Designing a minibinder against a HicB family antitoxin

The target is a type II toxin-antitoxin system HicB family antitoxin from Enterobacterales.

Target sequence: MRIKMKVQNIMVVAGLPAVISYEPEIGMFRGKFLGLSGYCDFISDSIQGLQDEGEISLHEYLEDCSASGIEPYAGQEKLLQIT

Starting binder: NAVDDFIEFLLDEENKKIFEKFPPVGDDLYEYIISQAREFLEGLDKLFALIKIIVGLRRAFKDDKKARRFHRKLRKKFFSAYDEYKEEKEEEEQ

Backbone model:
């Protein structure tokens, strides 16, 4: 049995929330976007670099979804975007 | 399991051709990635070394859209194996 005492590090990257974790053995941060229908992550050796890497990764993810005819976002209630 | 899926992804002949088409990626690096993936079944240390190599491949692939798409698929497969391995570790701790 496990006690649920988790703290998640959330960061806004490219206008979307992402969960951030740190891998100390290799000195790298791992980010994973929330609210997407598919898997989209990014990796950097610095917090500042996560912004750039996340933007690149999200762009590539959205491009793939468009090419495949796949809805990139989870749930219809999350379609509100400010242009 | 996801580690075996990752290794099968690397061994696929169409995927191997992508490594061969891009000049910064040589046969030695491909074989090293395969050997490290086979050793990673038993330890996180080996997976951590492979993370650095896989992330570094982005620079080799940055000037070609097909190579970047391949690299995203590679990261997806690798991190599926990594996430499954972490889940197995959590089950062992229970």

Every structure and binding outcome described here is a computational prediction, not a measurement.

What happens when the binder has tyrosine in place of Phe48, glutamate in place of Arg69 and tyrosine in place of Phe79? Phe48 rests against the target's Glu25 and Ile26, Arg69 forms a salt bridge with its Asp64, and Phe79 lies against its Arg30 and Ile43. Predicted affinity decreases. No reliable pose emerges; repulsion between the new glutamate and Asp64 is one possible cause.

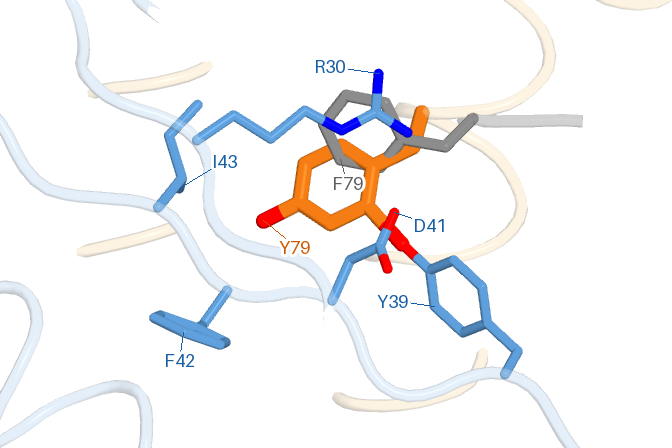
Tyrosine in place of Phe79 near Arg30 and Ile43, with the old side chain gray, the new one orange and target residues blue. These views use one predicted model apiece and draw its polar contacts as dashes; some don't hold up in repeat predictions, and the text doesn't count them.

How about serine in place of Arg68, glutamate in place of Arg69 and arginine in place of Lys76? These binder residues meet the target's Glu60, Asp64 and Tyr39, respectively. The modelled interface deteriorates. Arg76 keeps the Tyr39 contact, but Ser68 loses its hold and Glu69 sits near Asp64, probably turning attraction into repulsion.

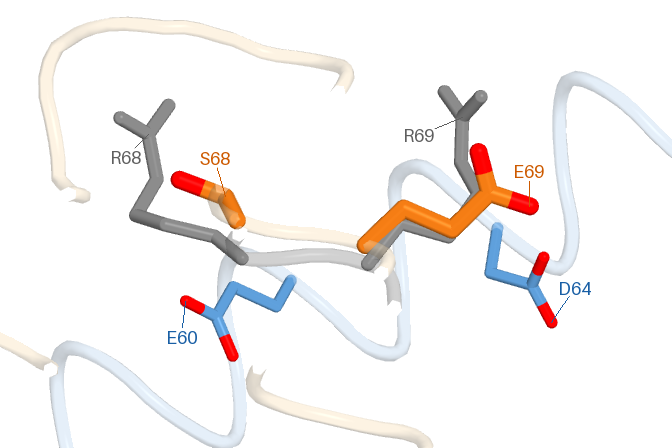
Serine in place of Arg68 and glutamate in place of Arg69, with target Glu60 and Asp64.

Can the binder take isoleucine in place of Arg68, glutamate in place of Arg69 and alanine in place of Phe79? The arginines pair with the target's Glu60 and Asp64, while the ring covers its Ile43. The variant is predicted to be very harmful. It has no dependable pose, plausibly because charge pairing and nonpolar packing go together.

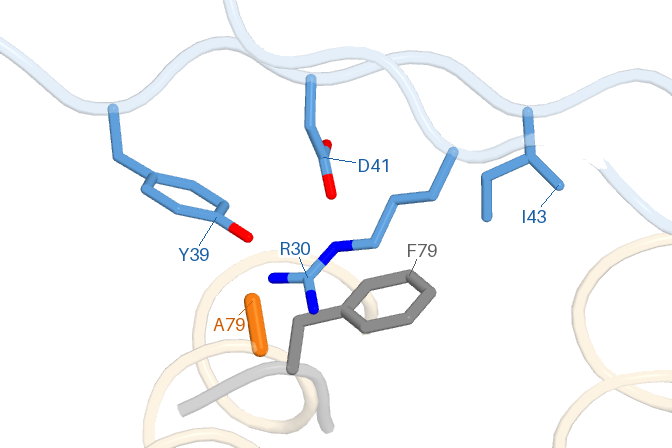
Alanine in place of Phe79, laid onto the earlier pose near target Arg30 and Ile43.

What comes of isoleucine in place of Phe48 and glutamine in place of Arg75? Phe48 touches the target's Glu25 and Ile26, whereas Arg75 only grazes its Asp41 and Ser57. Predicted affinity is about unchanged. Ile48 makes little contact, but Gln75 hydrogen-bonds to the target's Tyr39 and Asp41 backbone, so gains may offset losses.

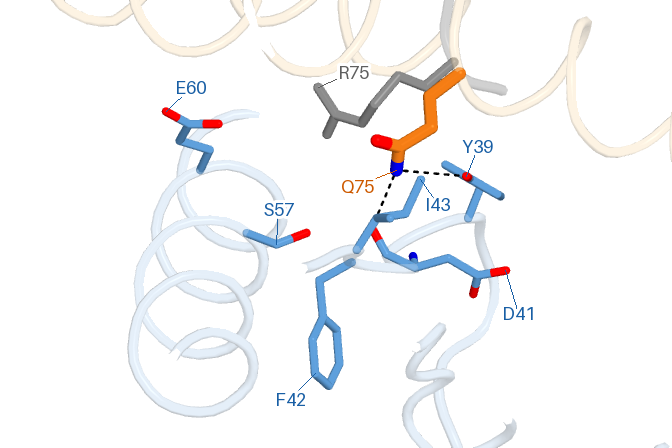
Glutamine in place of Arg75, with target Tyr39, Asp41 and Ser57.

And alanine in place of Phe48, with serine in place of Glu90? Only Phe48 engages the target, at Glu25 and Ile26. The pair is predicted to be harmless, though the starting design remains the current lead. Ala48 still reaches Ile26 and the binder's Leu44 picks up Glu25, suggesting that the ring is dispensable.

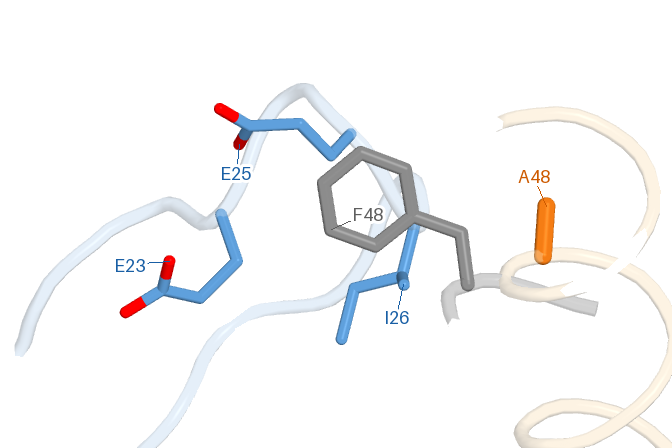
Alanine in place of Phe48, with target Glu25 and Ile26.

What follows from threonine in place of Ile53, glutamate in place of Arg59 and serine in place of Arg69? Of these binder residues, only Arg69 has a steady partner, the target's Asp64. The modelled interface improves, and this variant becomes the current lead, carrying all three mutations forward. Ser69 just brushes Asp64 and the other two make no lasting contact, leaving the gain unexplained.

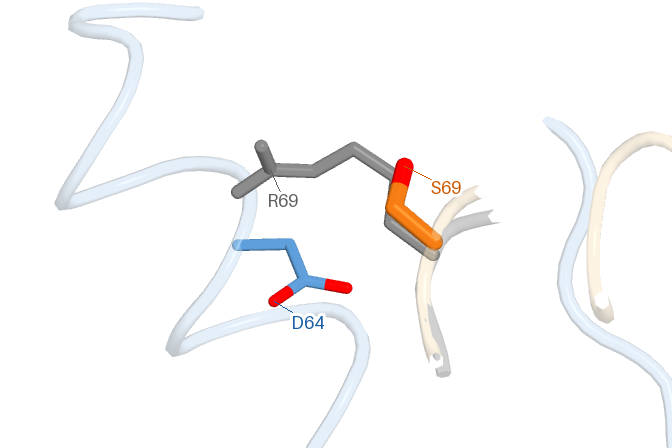
Serine in place of Arg69 near target Asp64, with the old binder laid onto the new pose.

Does glycine in place of Ala49 matter? This alanine, in the binder's fourth helix, has no regular contact with the target. Predicted affinity holds steady, and the current lead stays. Glycine makes no contact either, and nearby changes, such as the binder's Lys52 moving from target Ile26 to Met28, apparently balance out.

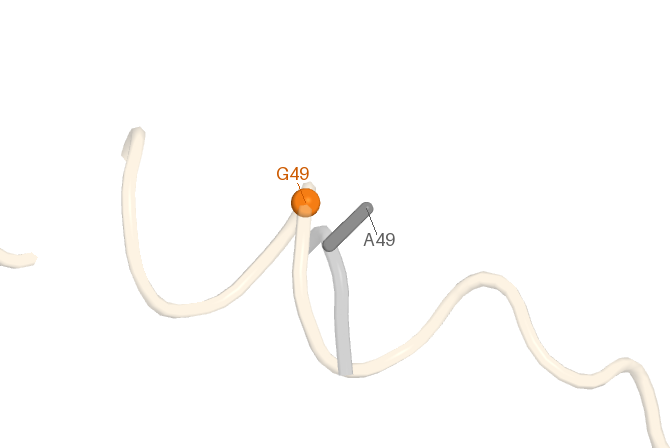
Glycine in place of Ala49, with no target residue close enough to draw.

What about histidine in place of Arg68, asparagine in place of Arg75 and histidine in place of Lys86? In the current lead, Arg68 bridges to the target's Glu63 and Asp64, Arg75 to its Asp41, and Lys86 to its Glu23. Predicted affinity decreases sharply. No convincing pose is found, probably because shorter, largely neutral side chains cannot sustain those salt bridges.

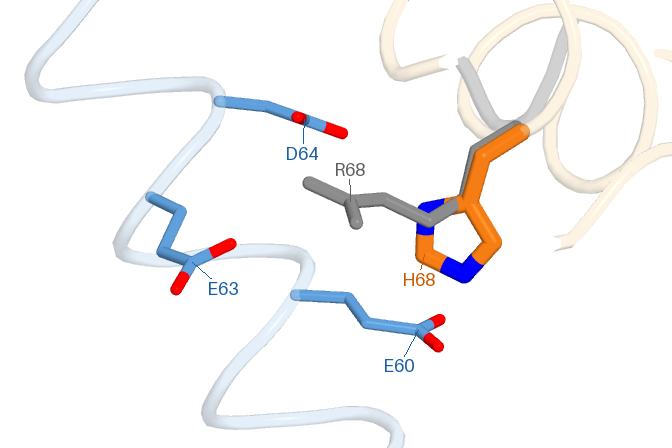
Histidine in place of Arg68, laid onto the earlier pose near target Glu60, Glu63 and Asp64.

How does the binder fare with tyrosine in place of Arg68, leucine in place of Arg72 and tyrosine in place of Glu87? Both arginines pair with the target's Asp64, Arg72 also hydrogen-bonds to its Tyr39 backbone, and Glu87 skims its Lys6. The modelled interface deteriorates badly. The binder's placement becomes uncertain, likely because the acidic target helix loses its positive partners.

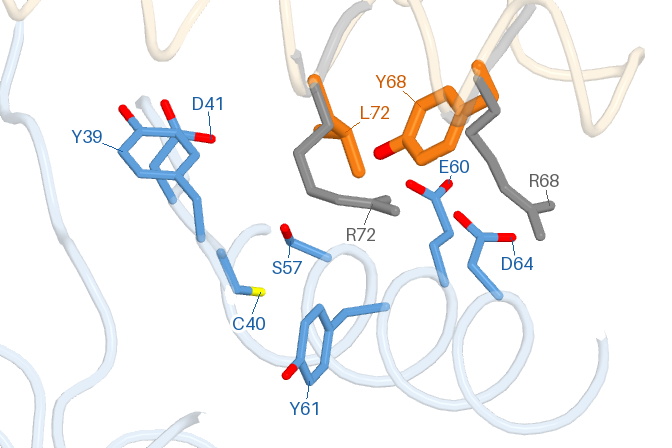
Leucine in place of Arg72 and tyrosine in place of Arg68, laid onto the earlier pose near target Tyr39, Glu60 and Asp64.

What is the effect of methionine in place of both Arg68 and Lys76? Arg68 meets the target's Glu60, Glu63 and Asp64, and Lys76 leans on its Tyr39. This is predicted to be harmful. The binder shifts, with Met76 still against Tyr39 but Met68 scarcely reaching Glu60. Length without charge seems insufficient here.

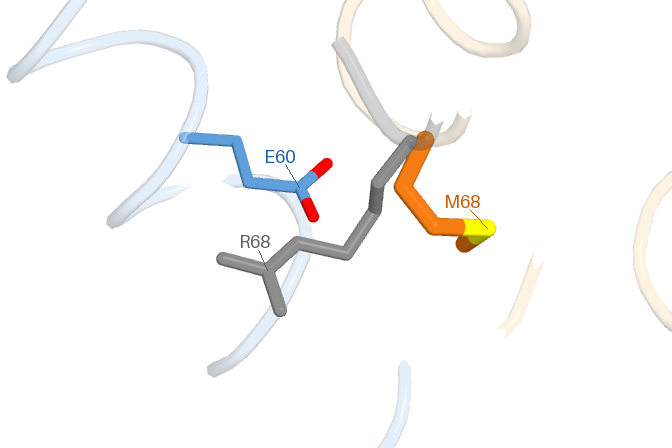
Methionine in place of Arg68 near target Glu60, with the old binder laid onto the new pose.

Where does tyrosine in place of Arg75, together with valine in place of Phe79, leave the design? Arg75 pairs with the target's Asp41, and Phe79 covers Arg30 and Ile43 on the target's strands. Predicted affinity decreases steeply. With no trustworthy pose, either the lost charge or the smaller nonpolar side chain could be responsible.

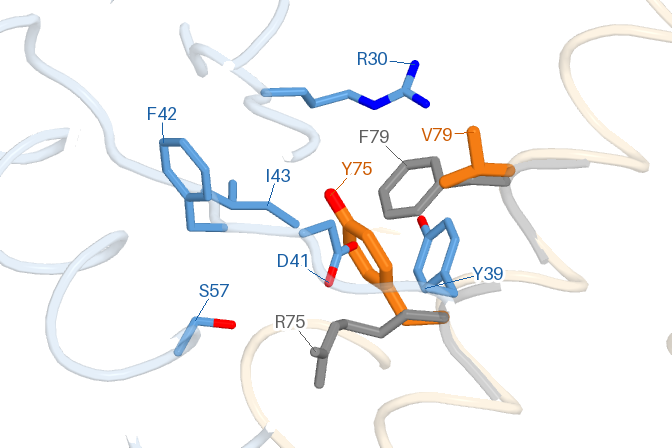
Tyrosine in place of Arg75 and valine in place of Phe79, laid onto the earlier pose near target Arg30, Asp41 and Ile43.

What if the binder carries leucine in place of Lys52, leucine in place of Val55 and isoleucine in place of Arg72? The originals touch the target's Ile26, its Ile43, and its Tyr39 and Asp64, respectively. The modelled interface deteriorates. In a shifted pose, Leu52 meets Met28, Leu55 retains Ile43, and Ile72 lies against Glu60 and Asp64. Isoleucine offers neither arginine's salt bridge nor its hydrogen bond, which may explain the loss.

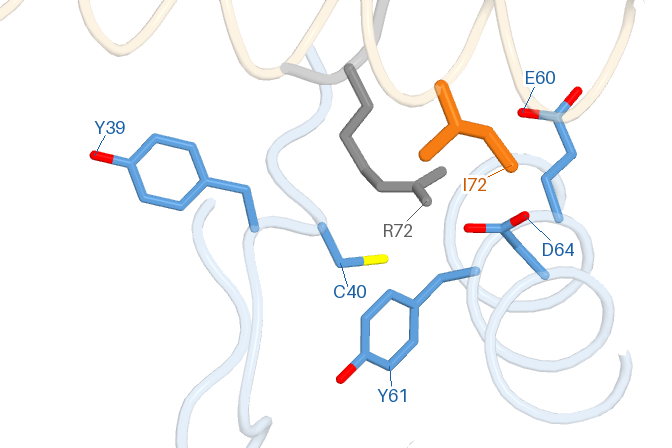
Isoleucine in place of Arg72, with target Tyr39, Glu60 and Asp64.

What does aspartate in place of Leu41 do? This binder loop residue has no consistent target contact. The mutation is predicted to be helpful and joins the current lead. The aspartate also stays clear of the target, so contacts give no explanation; a polar residue may simply suit the loop.

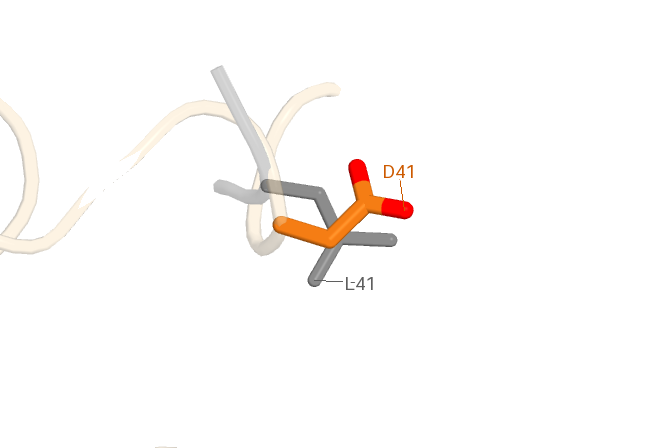
Aspartate in place of binder Leu41, with no target residue close enough to draw.

How about glutamine in place of Arg75 and aspartate in place of Lys76? Arg75 bridges to the target's Asp41, and Lys76 rests on its Tyr39. Predicted affinity decreases greatly. The pose moves, leaving Asp76 against Tyr39 and Gln75 hardly touching target Ile43. Glutamine was tolerated earlier, before this salt bridge formed, so the cost may reflect the bridge's loss, the added negative charge, or both.

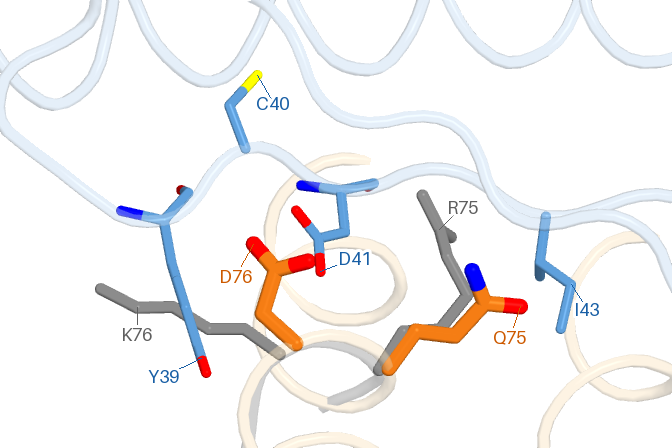
Glutamine in place of Arg75 and aspartate in place of Lys76 near target Tyr39, Asp41 and Ile43, with the old binder laid onto the new pose.

What results from methionine in place of Lys76, tryptophan in place of Phe79 and arginine in place of Lys86? These contact the target's Tyr39, its Arg30 and Ile43, and its Glu23, respectively. The variant is predicted to be strongly harmful. Met76 keeps Tyr39, Trp79 adds target Ile26 and a hydrogen bond to target Asp41, and Arg86 switches to Glu25. The binder's Ile51 loses Ile26, perhaps through crowding, but the contacts hardly explain so large a drop.

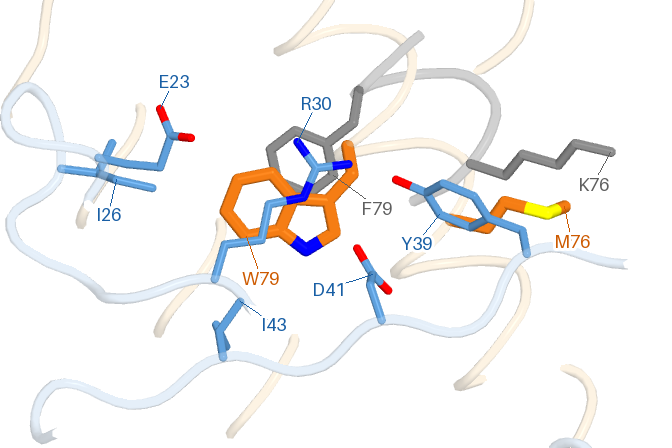
Tryptophan in place of Phe79 and methionine in place of Lys76, with target Ile26, Arg30, Tyr39 and Ile43.

And alanine in place of Lys52, on its own? The lysine lies along Ile26 in a target loop. The modelled interface deteriorates. Alanine no longer reaches the target, suggesting that lysine's long hydrocarbon stem supplies useful packing.

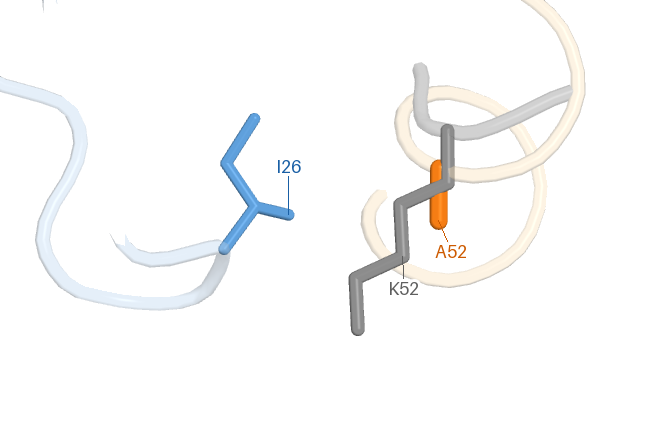
Alanine in place of Lys52, with target Ile26.

What happens with arginine in place of Lys65 and leucine in place of Glu88? Lys65 only brushes the target's Glu63, and Glu88 has no steady partner. Predicted affinity increases, and both mutations enter the current lead. Arg65 forms a salt bridge with target Asp64 and touches Ala67, while the binder's Ser69 gains a hydrogen bond to Asp64. Leu88 stays off the target, making arginine the likelier contributor, though neither is tested alone.

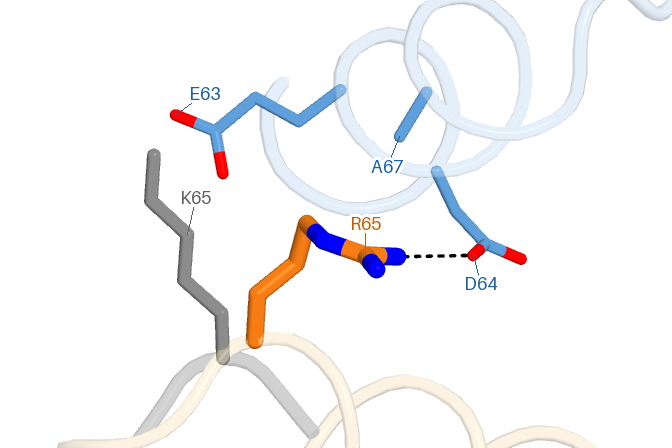
Arginine in place of Lys65, with target Glu63, Asp64 and Ala67.

What about tryptophan in place of Phe48 and glutamate in place of Arg65? Phe48 sits against the target's Glu25 and Ile26, and Arg65 against its Asp64 and Ala67. The modelled interface deteriorates severely. The binder moves, Trp48 keeps only Glu25, and Glu65 lands near target Glu60. Charge repulsion is a likely cause, possibly compounded by tryptophan's bulk.

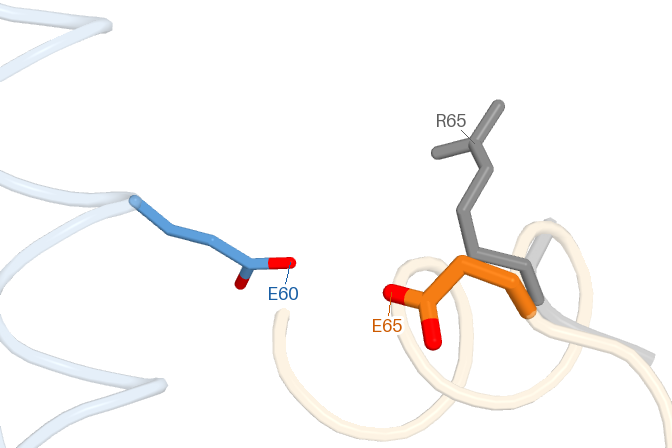
Glutamate in place of Arg65 near target Glu60, with the old binder laid onto the new pose.

The best design overall carries Asp41, Thr53, Glu59, Arg65, Ser69 and Leu88. It is predicted to bind far better than the starting design, with a confidently modelled interface.

Final binder: NAVDDFIEFLLDEENKKIFEKFPPVGDDLYEYIISQAREFDEGLDKLFALIKTIVGLREAFKDDRKARSFHRKLRKKFFSAYDEYKELKEEEEQ

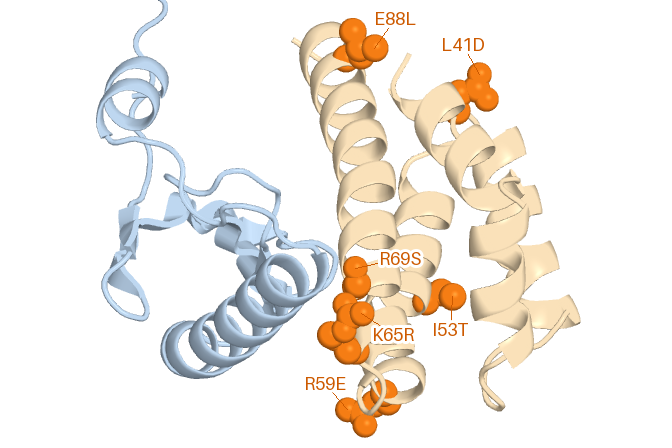
The final complex, with the target pale blue, the binder pale orange and the mutated side chains as orange spheres.

The predictions favor positive side chains along the binder's fifth helix. Arg65, Arg68 and Arg72 face the target's acidic Glu60, Glu63 and Asp64, with a small polar Ser69 between them. Further along, Arg75 pairs with target Asp41, Lys76 rests on Tyr39, and Lys86 joins Tyr82 at Glu23. The binder's Asp83 complements target Arg30, and its Arg58 complements target Glu53.

For packing, the models favor Phe79 and Val55 against target Ile43, and Ile51 and a long side chain at 52 against target Ile26. Position 48 tolerates smaller nonpolar residues. The predictions argue against acids at binder positions 65, 69 and 76, removing Arg68 or Arg72, replacing Phe79, and enlarging Phe48, although those changes are only seen in combinations. The mutation most clearly disfavored on its own is shortening Lys52 to alanine.